# Side-chain substitutions in a minibinder against a bacterial PIN domain protein

A phenylalanine, the last residue of its chain, was the most distinctive feature of the site on this bacterial PIN domain-containing protein. Near it lay a helix bearing alanine, isoleucine and methionine side chains. Mutants of a 91-residue minibinder were ranked against this surface.

Target sequence: MIKRVFIDTDIILDVALAREPFFTASKIILAMAENNIIIGNISSNCVANIYYILRKSGGDNKARKFILNIVKYITVIVINHRNVLDSLRSKFSDFEDALQHSSAVENQCEYIITRNIEDYKNAKIKVLLPEEFIGMF

Starting binder: ELVVYEFDKEEDARRLKRALKERIGFNSFLLYNPEKKKYYILALILKEEVERNLKQVKKVAKDEKGKLVEQAEGKEILEAIFKFLEELILL

In silico complex, binder last:
């Protein structure tokens, strides 16, 4: 059965910015999504963060081209009113992580893949490092 | 479980990739190593699916004349893939 996963912004940035030593594991996660081994998800606020960071590093055209490419195989999921209320009422220390978690739960993601496990210690779904998720194979 | 099949020609690797998808519904990776000038098909099989799917993947790969060059599981998968991963996508 194909797994639905939420892919944290840093995983995508690892690939976009070739960030070592994280690049290889993060690239494999994106390759899994591209090859329909998993159903990868990011939230619309994550897309904004990715654009802003990539625009600063490589300019508007490169940022747009990268994002247009990844959304061909990664689903962009909604941040809605309920997600905001759930996040404000949550014990998450980072509000953006709370929003991402709430949206991931609502969209039936079985995993959150991130390098920041401690930020998601209050999550209702399993949170794995990229290498931990790969190790499930 | 990871199993890796090596090919000299891209068309042969793509034939295995298609056969895995068409015959058993299994999605796989195609990689090229420019230093070795070889093409690789990587099949990643969830641990809970290994007993059923590993035999099917190996049967299809044998029919398509794939040369098995690597088999790894769990925490060893990332290290094993590193040997064959040659394309860096720099954006």
């Amino acid at each position: 059965m194909i797994k639905r996963v939420f892919i944290d912004t840093d995983i995508i940035l690892d690939v976009a910015l070739a960030r070592e030593p994280f690049f290889t594991a993060s690239k494999i996660i994106l390759a899994m999504a591209e090859n329909n081994i998993i159903i990868g998800n990011i939230s619309s606020n994550c897309v904004a963060n990715i654009y802003y960071i990539l625009r600063k590093s490589g300019g508007d055209n490169k940022a747009r081209k990268f994002i247009l490419n990844i959304v061909k195989y990664i689903t962009v999921i909604v941040i809605n009113h309920r997600n905001v209320l759930d996040s404000l009422r949550s014990k998450f220390s980072d509000f953006e992580d709370a929003l991402q978690h709430s949206s991931a739960v609502e969209n039936q993601c079985e995993y959150i893949i991130t390098r920041n496990i401690e930020d998601y210690k209050n999550a209702k779904i399993k949170v794995l490092l990229p290498e931990e998720f790969i190790g499930m194979f | 479980e990871l199993v890796v099949y090596e090919f000299d020609k891209e068309e042969d690797a793509r034939r295995l990739k298609r056969a895995l998808k068409e015959r058993i519904g299994f999605n796989s990776f195609l990689l090229y190593n420019p230093e070795k000038k070889k093409y690789y098909i990587l099949a990643l099989i969830l641990k809970e699916e290994v007993e059923r799917n590993l035999k099917q993947v190996k049967k299809v790969a044998k029919d398509e004349k794939g040369k098995l060059v690597e088999q790894a599981e769990g925490k060893e998968i990332l290290e094993a893939i590193f040997k064959f991963l040659e394309e860096l996508i720099l954006l």

Binding was never measured; every structure and effect described here came from computational prediction.

In the starting model, binder Leu44, Leu46, Lys47 and Ile77 gathered around the target's terminal Phe137. The binder's third helix lay against target Thr24, Ala25 and Ile28, while its second strand met target Asn35 and Ile37. Each mutant was made from, and compared with, the best design so far.

1. F29S caused a large predicted loss of affinity. On the binder's second strand, Phe29 had rested against target Asn35 and Ile37; with serine, no reliable complex could be modelled. A small polar side chain probably left this partly nonpolar patch uncovered.

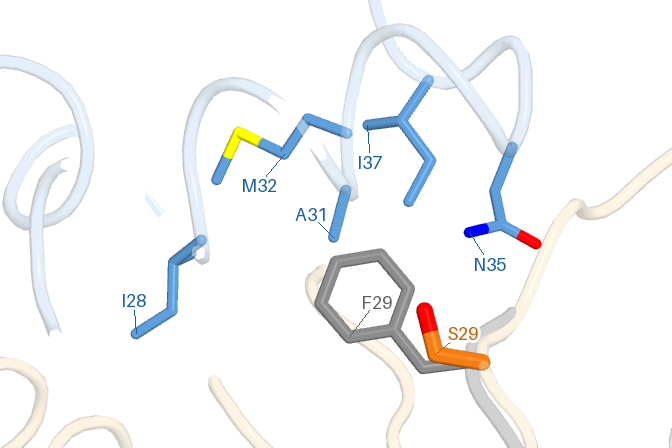
F29S laid onto the earlier pose near target Asn35 and Ile37, with the old side chain gray, the new one orange and target residues blue. Only one of the repeated predictions is pictured each time, with dashes for its possible hydrogen bonds; the text follows the consensus of the predictions, so the two can differ.

2. With E1F, L44R and L88V together, predicted affinity fell sharply and the binder's placement became uncertain. Binder Glu1 had shared a backbone hydrogen bond with target Phe137, Leu44 had touched target Met32 and Phe137, and Leu88 had lacked a steady partner. Arginine's charge among nonpolar neighbours was a plausible cause, though it was not tested alone.

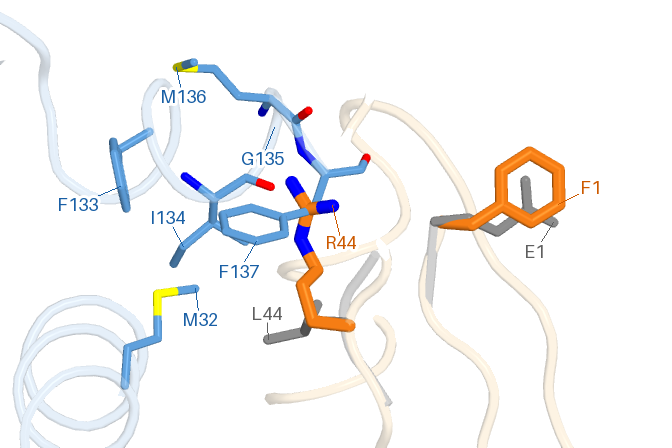
L44R and E1F on the earlier pose, with target Met32 and Phe137.

3. Combining F29Y, E48F and L90F was predicted to weaken binding greatly. The mutant, which had no dependable pose, added a hydroxyl to binder ring 29 and removed the carboxylate that paired with target Lys3. Binder Leu90, in a loop, had made no steady contact. The three effects could not be separated.

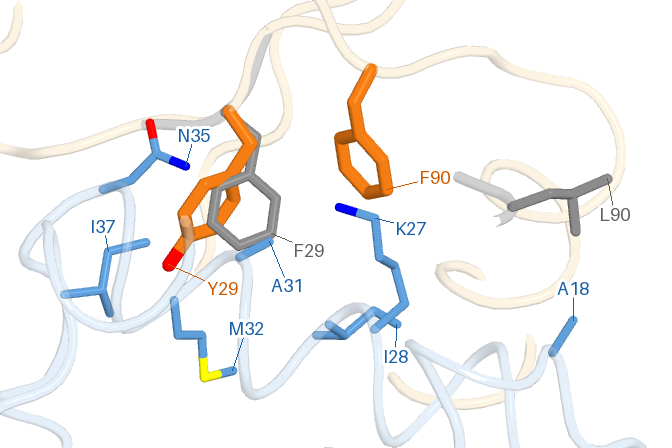
F29Y and L90F on the earlier pose, with target Lys27, Ala31, Asn35 and Ile37.

4. K47F lowered predicted affinity. Lys47, in the binder's second helix, had hydrogen-bonded to the backbone of target Gly135 and Met136 and lain against Met136 and Phe137. The mutant's position was unresolved, but a bulky ring seemed a poor replacement for a flexible chain able to donate hydrogen bonds.

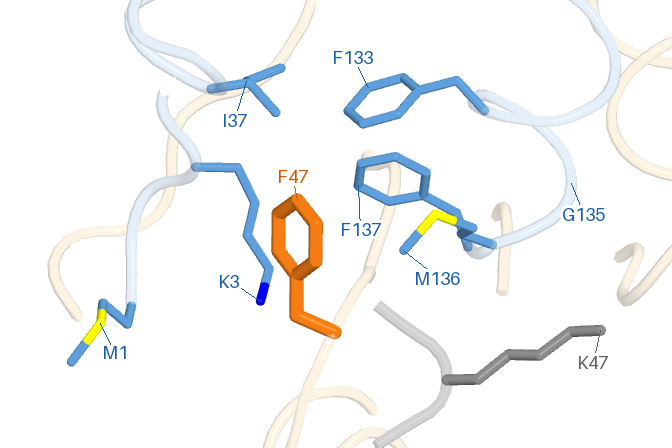
K47F on the earlier pose, beside target Gly135, Met136 and Phe137.

5. L44I gave a predicted loss. Leu44 had reached from the binder's third strand to target Met32 and Phe137, whereas the mutant could not be placed with confidence. Isoleucine has the same size but branches nearer the backbone, so shape apparently mattered as well as hydrophobicity.

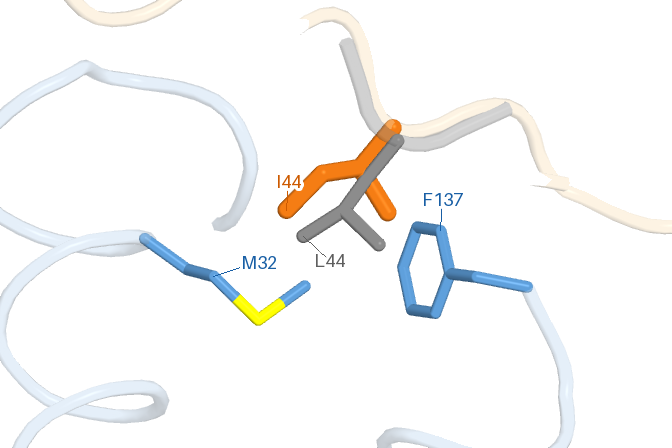
L44I with target Met32 and Phe137.

6. E48L produced a steep fall in predicted affinity. Leucine could not replace the salt bridge from Glu48, in the binder's second helix, to target Lys3, and no convincing complex emerged. The charge pair probably helped to position the binder. The starting sequence remained the best design so far.

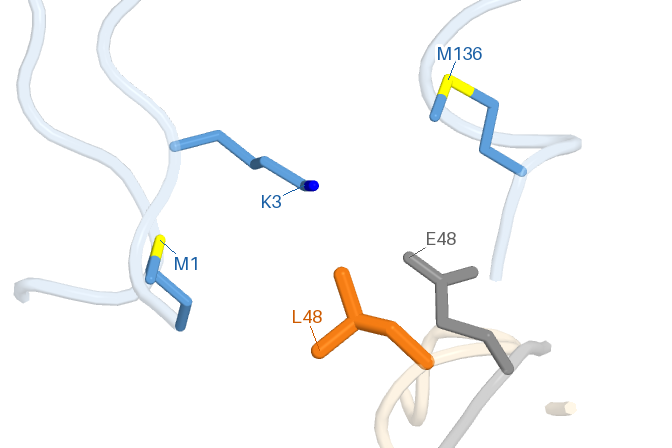
E48L on the earlier pose, with target Met1, Lys3 and Met136.

7. I81M brought a large predicted gain and was carried forward. Both side chains reached from the binder's third helix to target Ile28. Elsewhere, binder Leu85 gained contact with target Ile28 and Ala31, and binder Leu46 with target Met136, although hydrogen bonds from binder Glu1, Lys17 and Gly74 disappeared. Flexible, unbranched methionine may have let the helix settle more snugly.

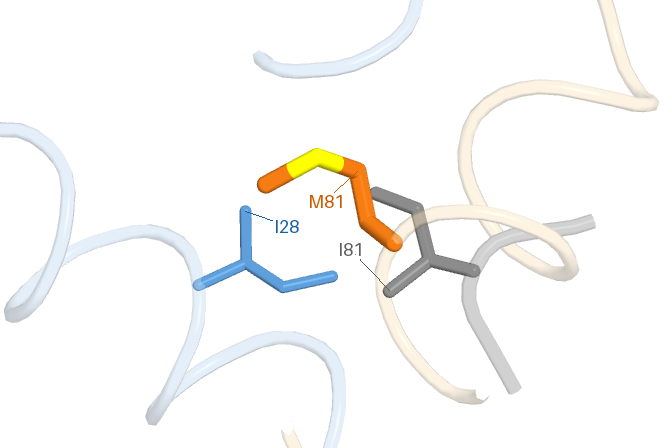
I81M with target Ile28.

8. F29I raised predicted affinity and was retained. Binder Phe29 had by now covered target Ala31, Met32, Asn35 and Ile37, and isoleucine kept all but Met32. Hydrogen bonds returned from binder Glu1 and Gly74 to target Phe137 and from binder Lys17 to target Asn35, while binder Leu85 left target Ala31. An aliphatic side chain evidently could serve this patch too.

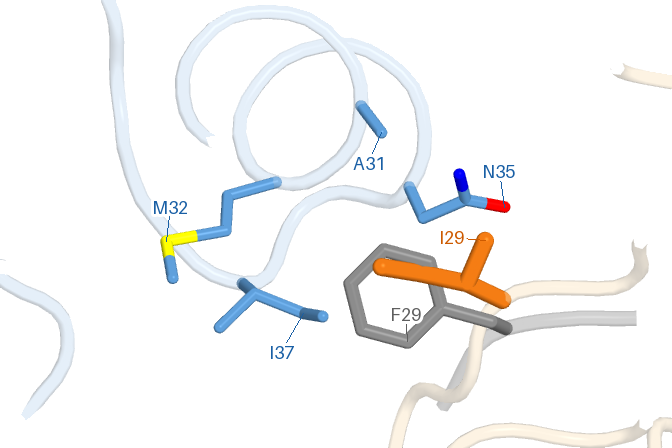
F29I with target Ala31, Met32, Asn35 and Ile37.

9. E73I left predicted affinity about the same and was not kept. Either residue in this binder loop only grazed target Phe137, which probably explained why removing the charge mattered little. The backbone hydrogen bond from binder Glu1 was lost without evident cost.

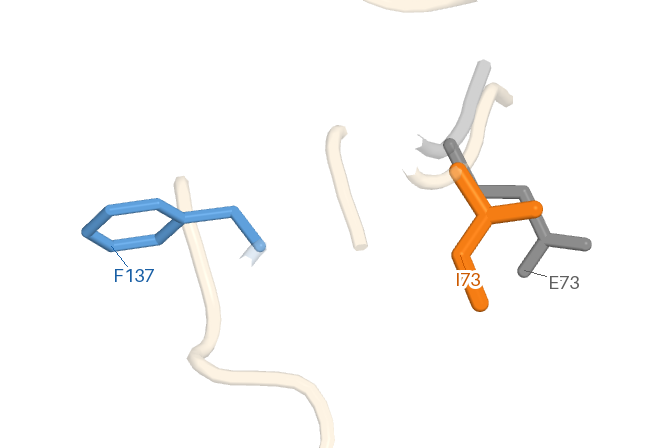
E73I with target Phe137.

10. E1M, I29F and L85F together were predicted to strengthen binding, and all three entered the best design so far. Binder Met1 only brushed target Phe137, the restored Phe29 regained target Met32, and Phe85 spanned target Ile28 and Ala31, where leucine had reached only Ile28. Binder Leu78 and Phe82 also gained contacts, while Leu44, Gly74 and Ile77 lost some. Broader packing along the third helix may have helped, but no single substitution could be credited.

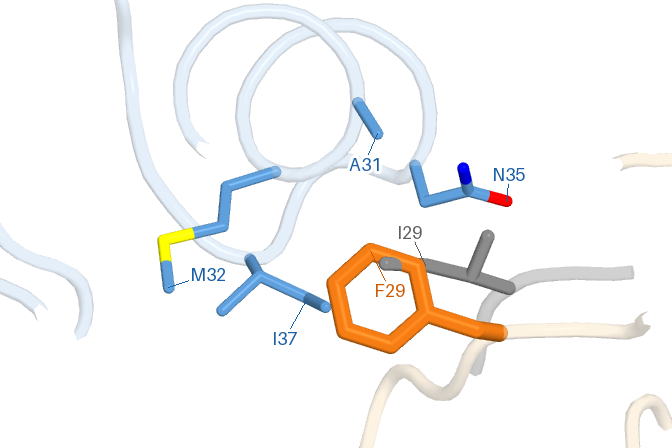
I29F with target Ala31, Met32, Asn35 and Ile37.

11. F29L made no appreciable difference to predicted affinity, so phenylalanine stayed. Leucine held target Ala31, Asn35 and Ile37 but gave up Met32, and binder Phe85 picked up target Lys27. As with isoleucine, reaching Met32 from this position appeared dispensable.

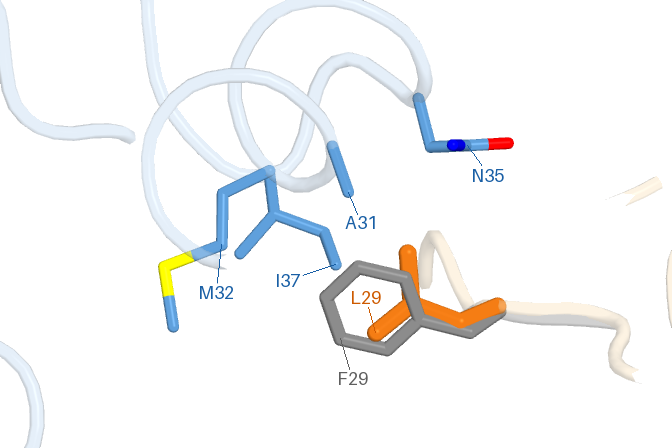
F29L with target Ala31, Met32, Asn35 and Ile37.

12. With I77M, predicted affinity rose, and the mutant became the best design so far. Ile77, in the binder's third helix, had come to make only glancing contact with target Ile134 and Phe137; methionine packed against both. Its longer reach probably closed a nonpolar gap, outweighing the contact lost between binder Leu78 and target Glu131.

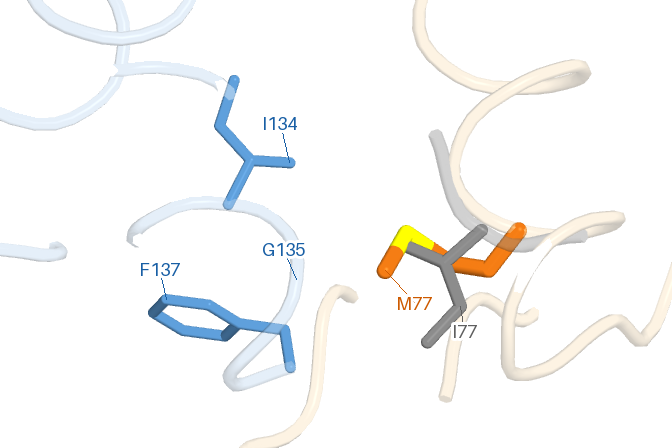
I77M with target Ile134, Gly135 and Phe137.

13. L46F, K47R and F85I jointly gave a predicted loss and were set aside. Binder Phe46 added a contact with target Lys3, whose salt bridge to binder Glu48 vanished. Arg47 preserved lysine's hydrogen bonds but no longer lay against target Met136. Ile85 traded target Ala31 for Thr24 and lost a backbone hydrogen bond to Lys27, while binder Glu86 gained a hydrogen bond to Thr24. The broken salt bridge was one possible cause, consistent with E48L.

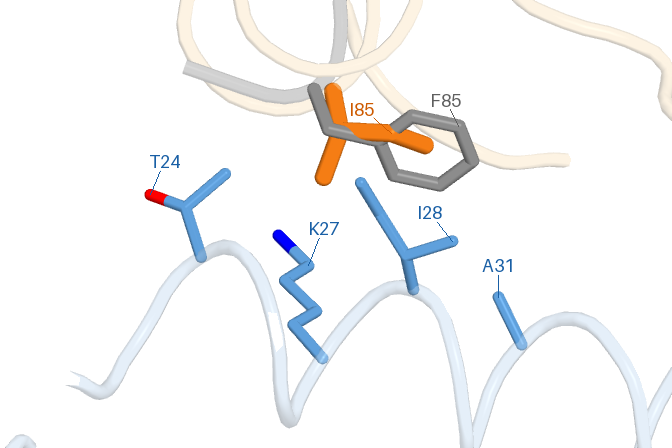
F85I with target Thr24, Lys27, Ile28 and Ala31.

14. Predicted affinity held level with F29I, R52E and M81L, and none was adopted. Binder Ile29 retained only target Asn35 and Ile37, Glu52 lacked arginine's faint contact with target Met1, and Leu81 still met target Ile28. Binder Phe82 gained target Ile134. The substitutions may each have been neutral, or their effects may have cancelled.

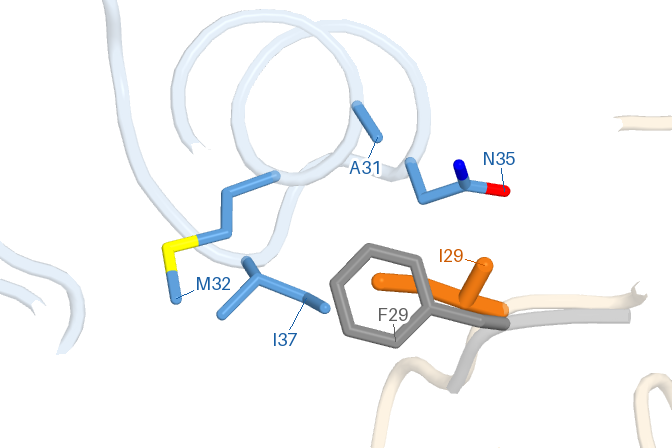
F29I beside target Ala31, Met32, Asn35 and Ile37.

15. F29Y alone was predicted to weaken binding severely and was discarded. Tyrosine kept phenylalanine's contacts with target Ala31, Met32 and Ile37 but lost Asn35, which leucine and isoleucine had both preserved. A hydroxyl is costly to bury without a hydrogen-bond partner, which may explain so large an effect from one added oxygen.

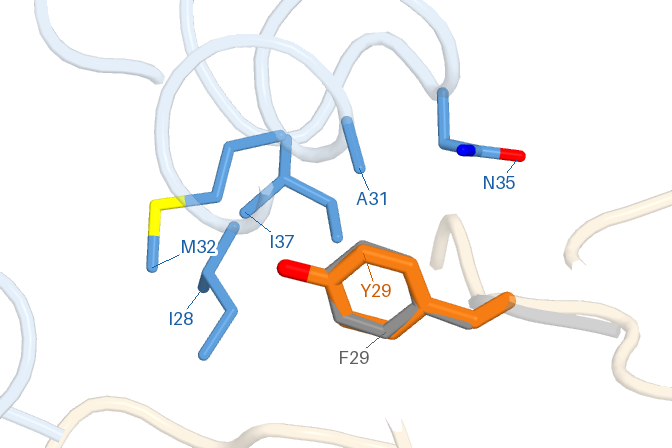
F29Y with target Ile28, Ala31, Met32, Asn35 and Ile37.

16. E86Q was neutral for predicted affinity and was not retained. Glutamate and glutamine both leaned from the binder's third helix against target Thr24, suggesting that this contact did not require a charge.

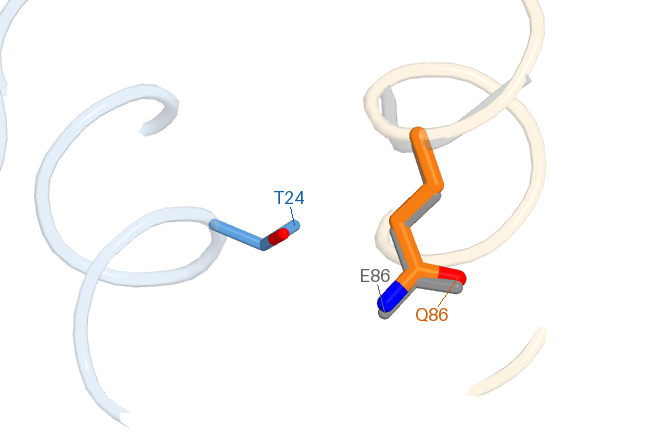
E86Q with target Thr24.

17. After L78A, predicted affinity was essentially unchanged, and leucine stayed. Binder Leu78 had touched target Ile134, whereas alanine found no lasting partner. The contact may have been redundant because neighbouring binder Met77 covered the same residue.

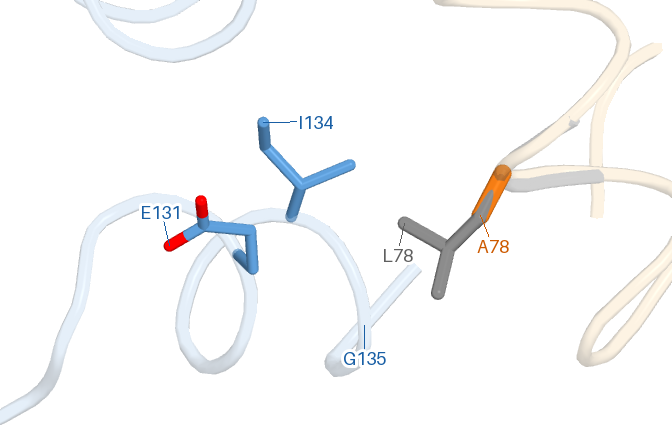
L78A with target Glu131, Ile134 and Gly135.

18. M77W led to a large predicted loss and was rejected. Tryptophan maintained methionine's contacts with target Ile134 and Phe137, added Gly135 and hydrogen-bonded to the Phe137 backbone. These contacts did not explain the result; the rigid indole may have been too bulky for a space that accepted isoleucine and methionine.

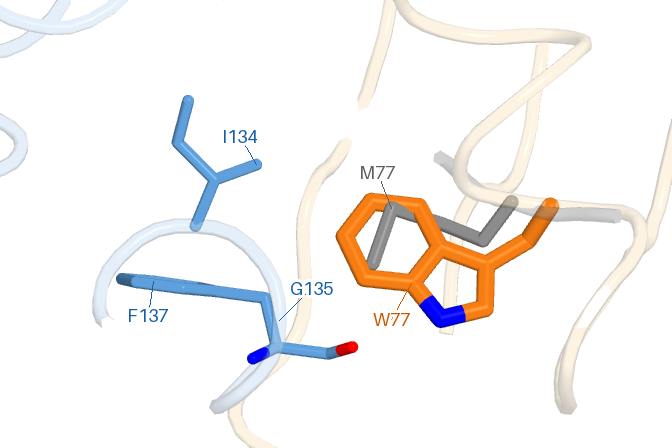
M77W with target Ile134, Gly135 and Phe137.

The best design overall was mutant 12, which differed from the start by E1M, I77M, I81M and L85F. Its interface was modelled with confidence, and its predicted affinity stood far above that of the starting binder.

Final binder: MLVVYEFDKEEDARRLKRALKERIGFNSFLLYNPEKKKYYILALILKEEVERNLKQVKKVAKDEKGKLVEQAEGKEMLEAMFKFFEELILL

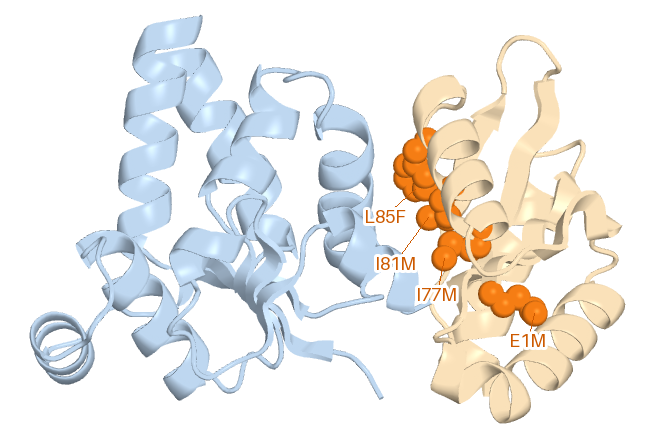
The whole final complex, with the target pale blue, the binder pale orange and side chains that differ from the start as orange spheres.

The predictions favored a binder that covered both the target's C terminus and its Ile28 helix with well-fitted nonpolar side chains. Methionine was preferred over isoleucine at binder position 81, against target Ile28, and at position 77, against target Ile134 and Phe137. Position 44, also against Phe137, favored leucine. Position 29 called for a sizeable hydrophobic residue over target Asn35 and Ile37, with phenylalanine, isoleucine and leucine all serving. Binder Phe85 and Met1 were supported only as part of a combination.

Among polar contacts, the predictions favored keeping binder Lys47 along the target's terminal backbone and binder Glu48 opposite target Lys3. Binder positions 73, 78 and 86 tolerated the substitutions tried. The choices to avoid were serine or tyrosine at 29, isoleucine and probably a charge at 44, phenylalanine at 47, loss of the carboxylate at 48, and tryptophan at 77.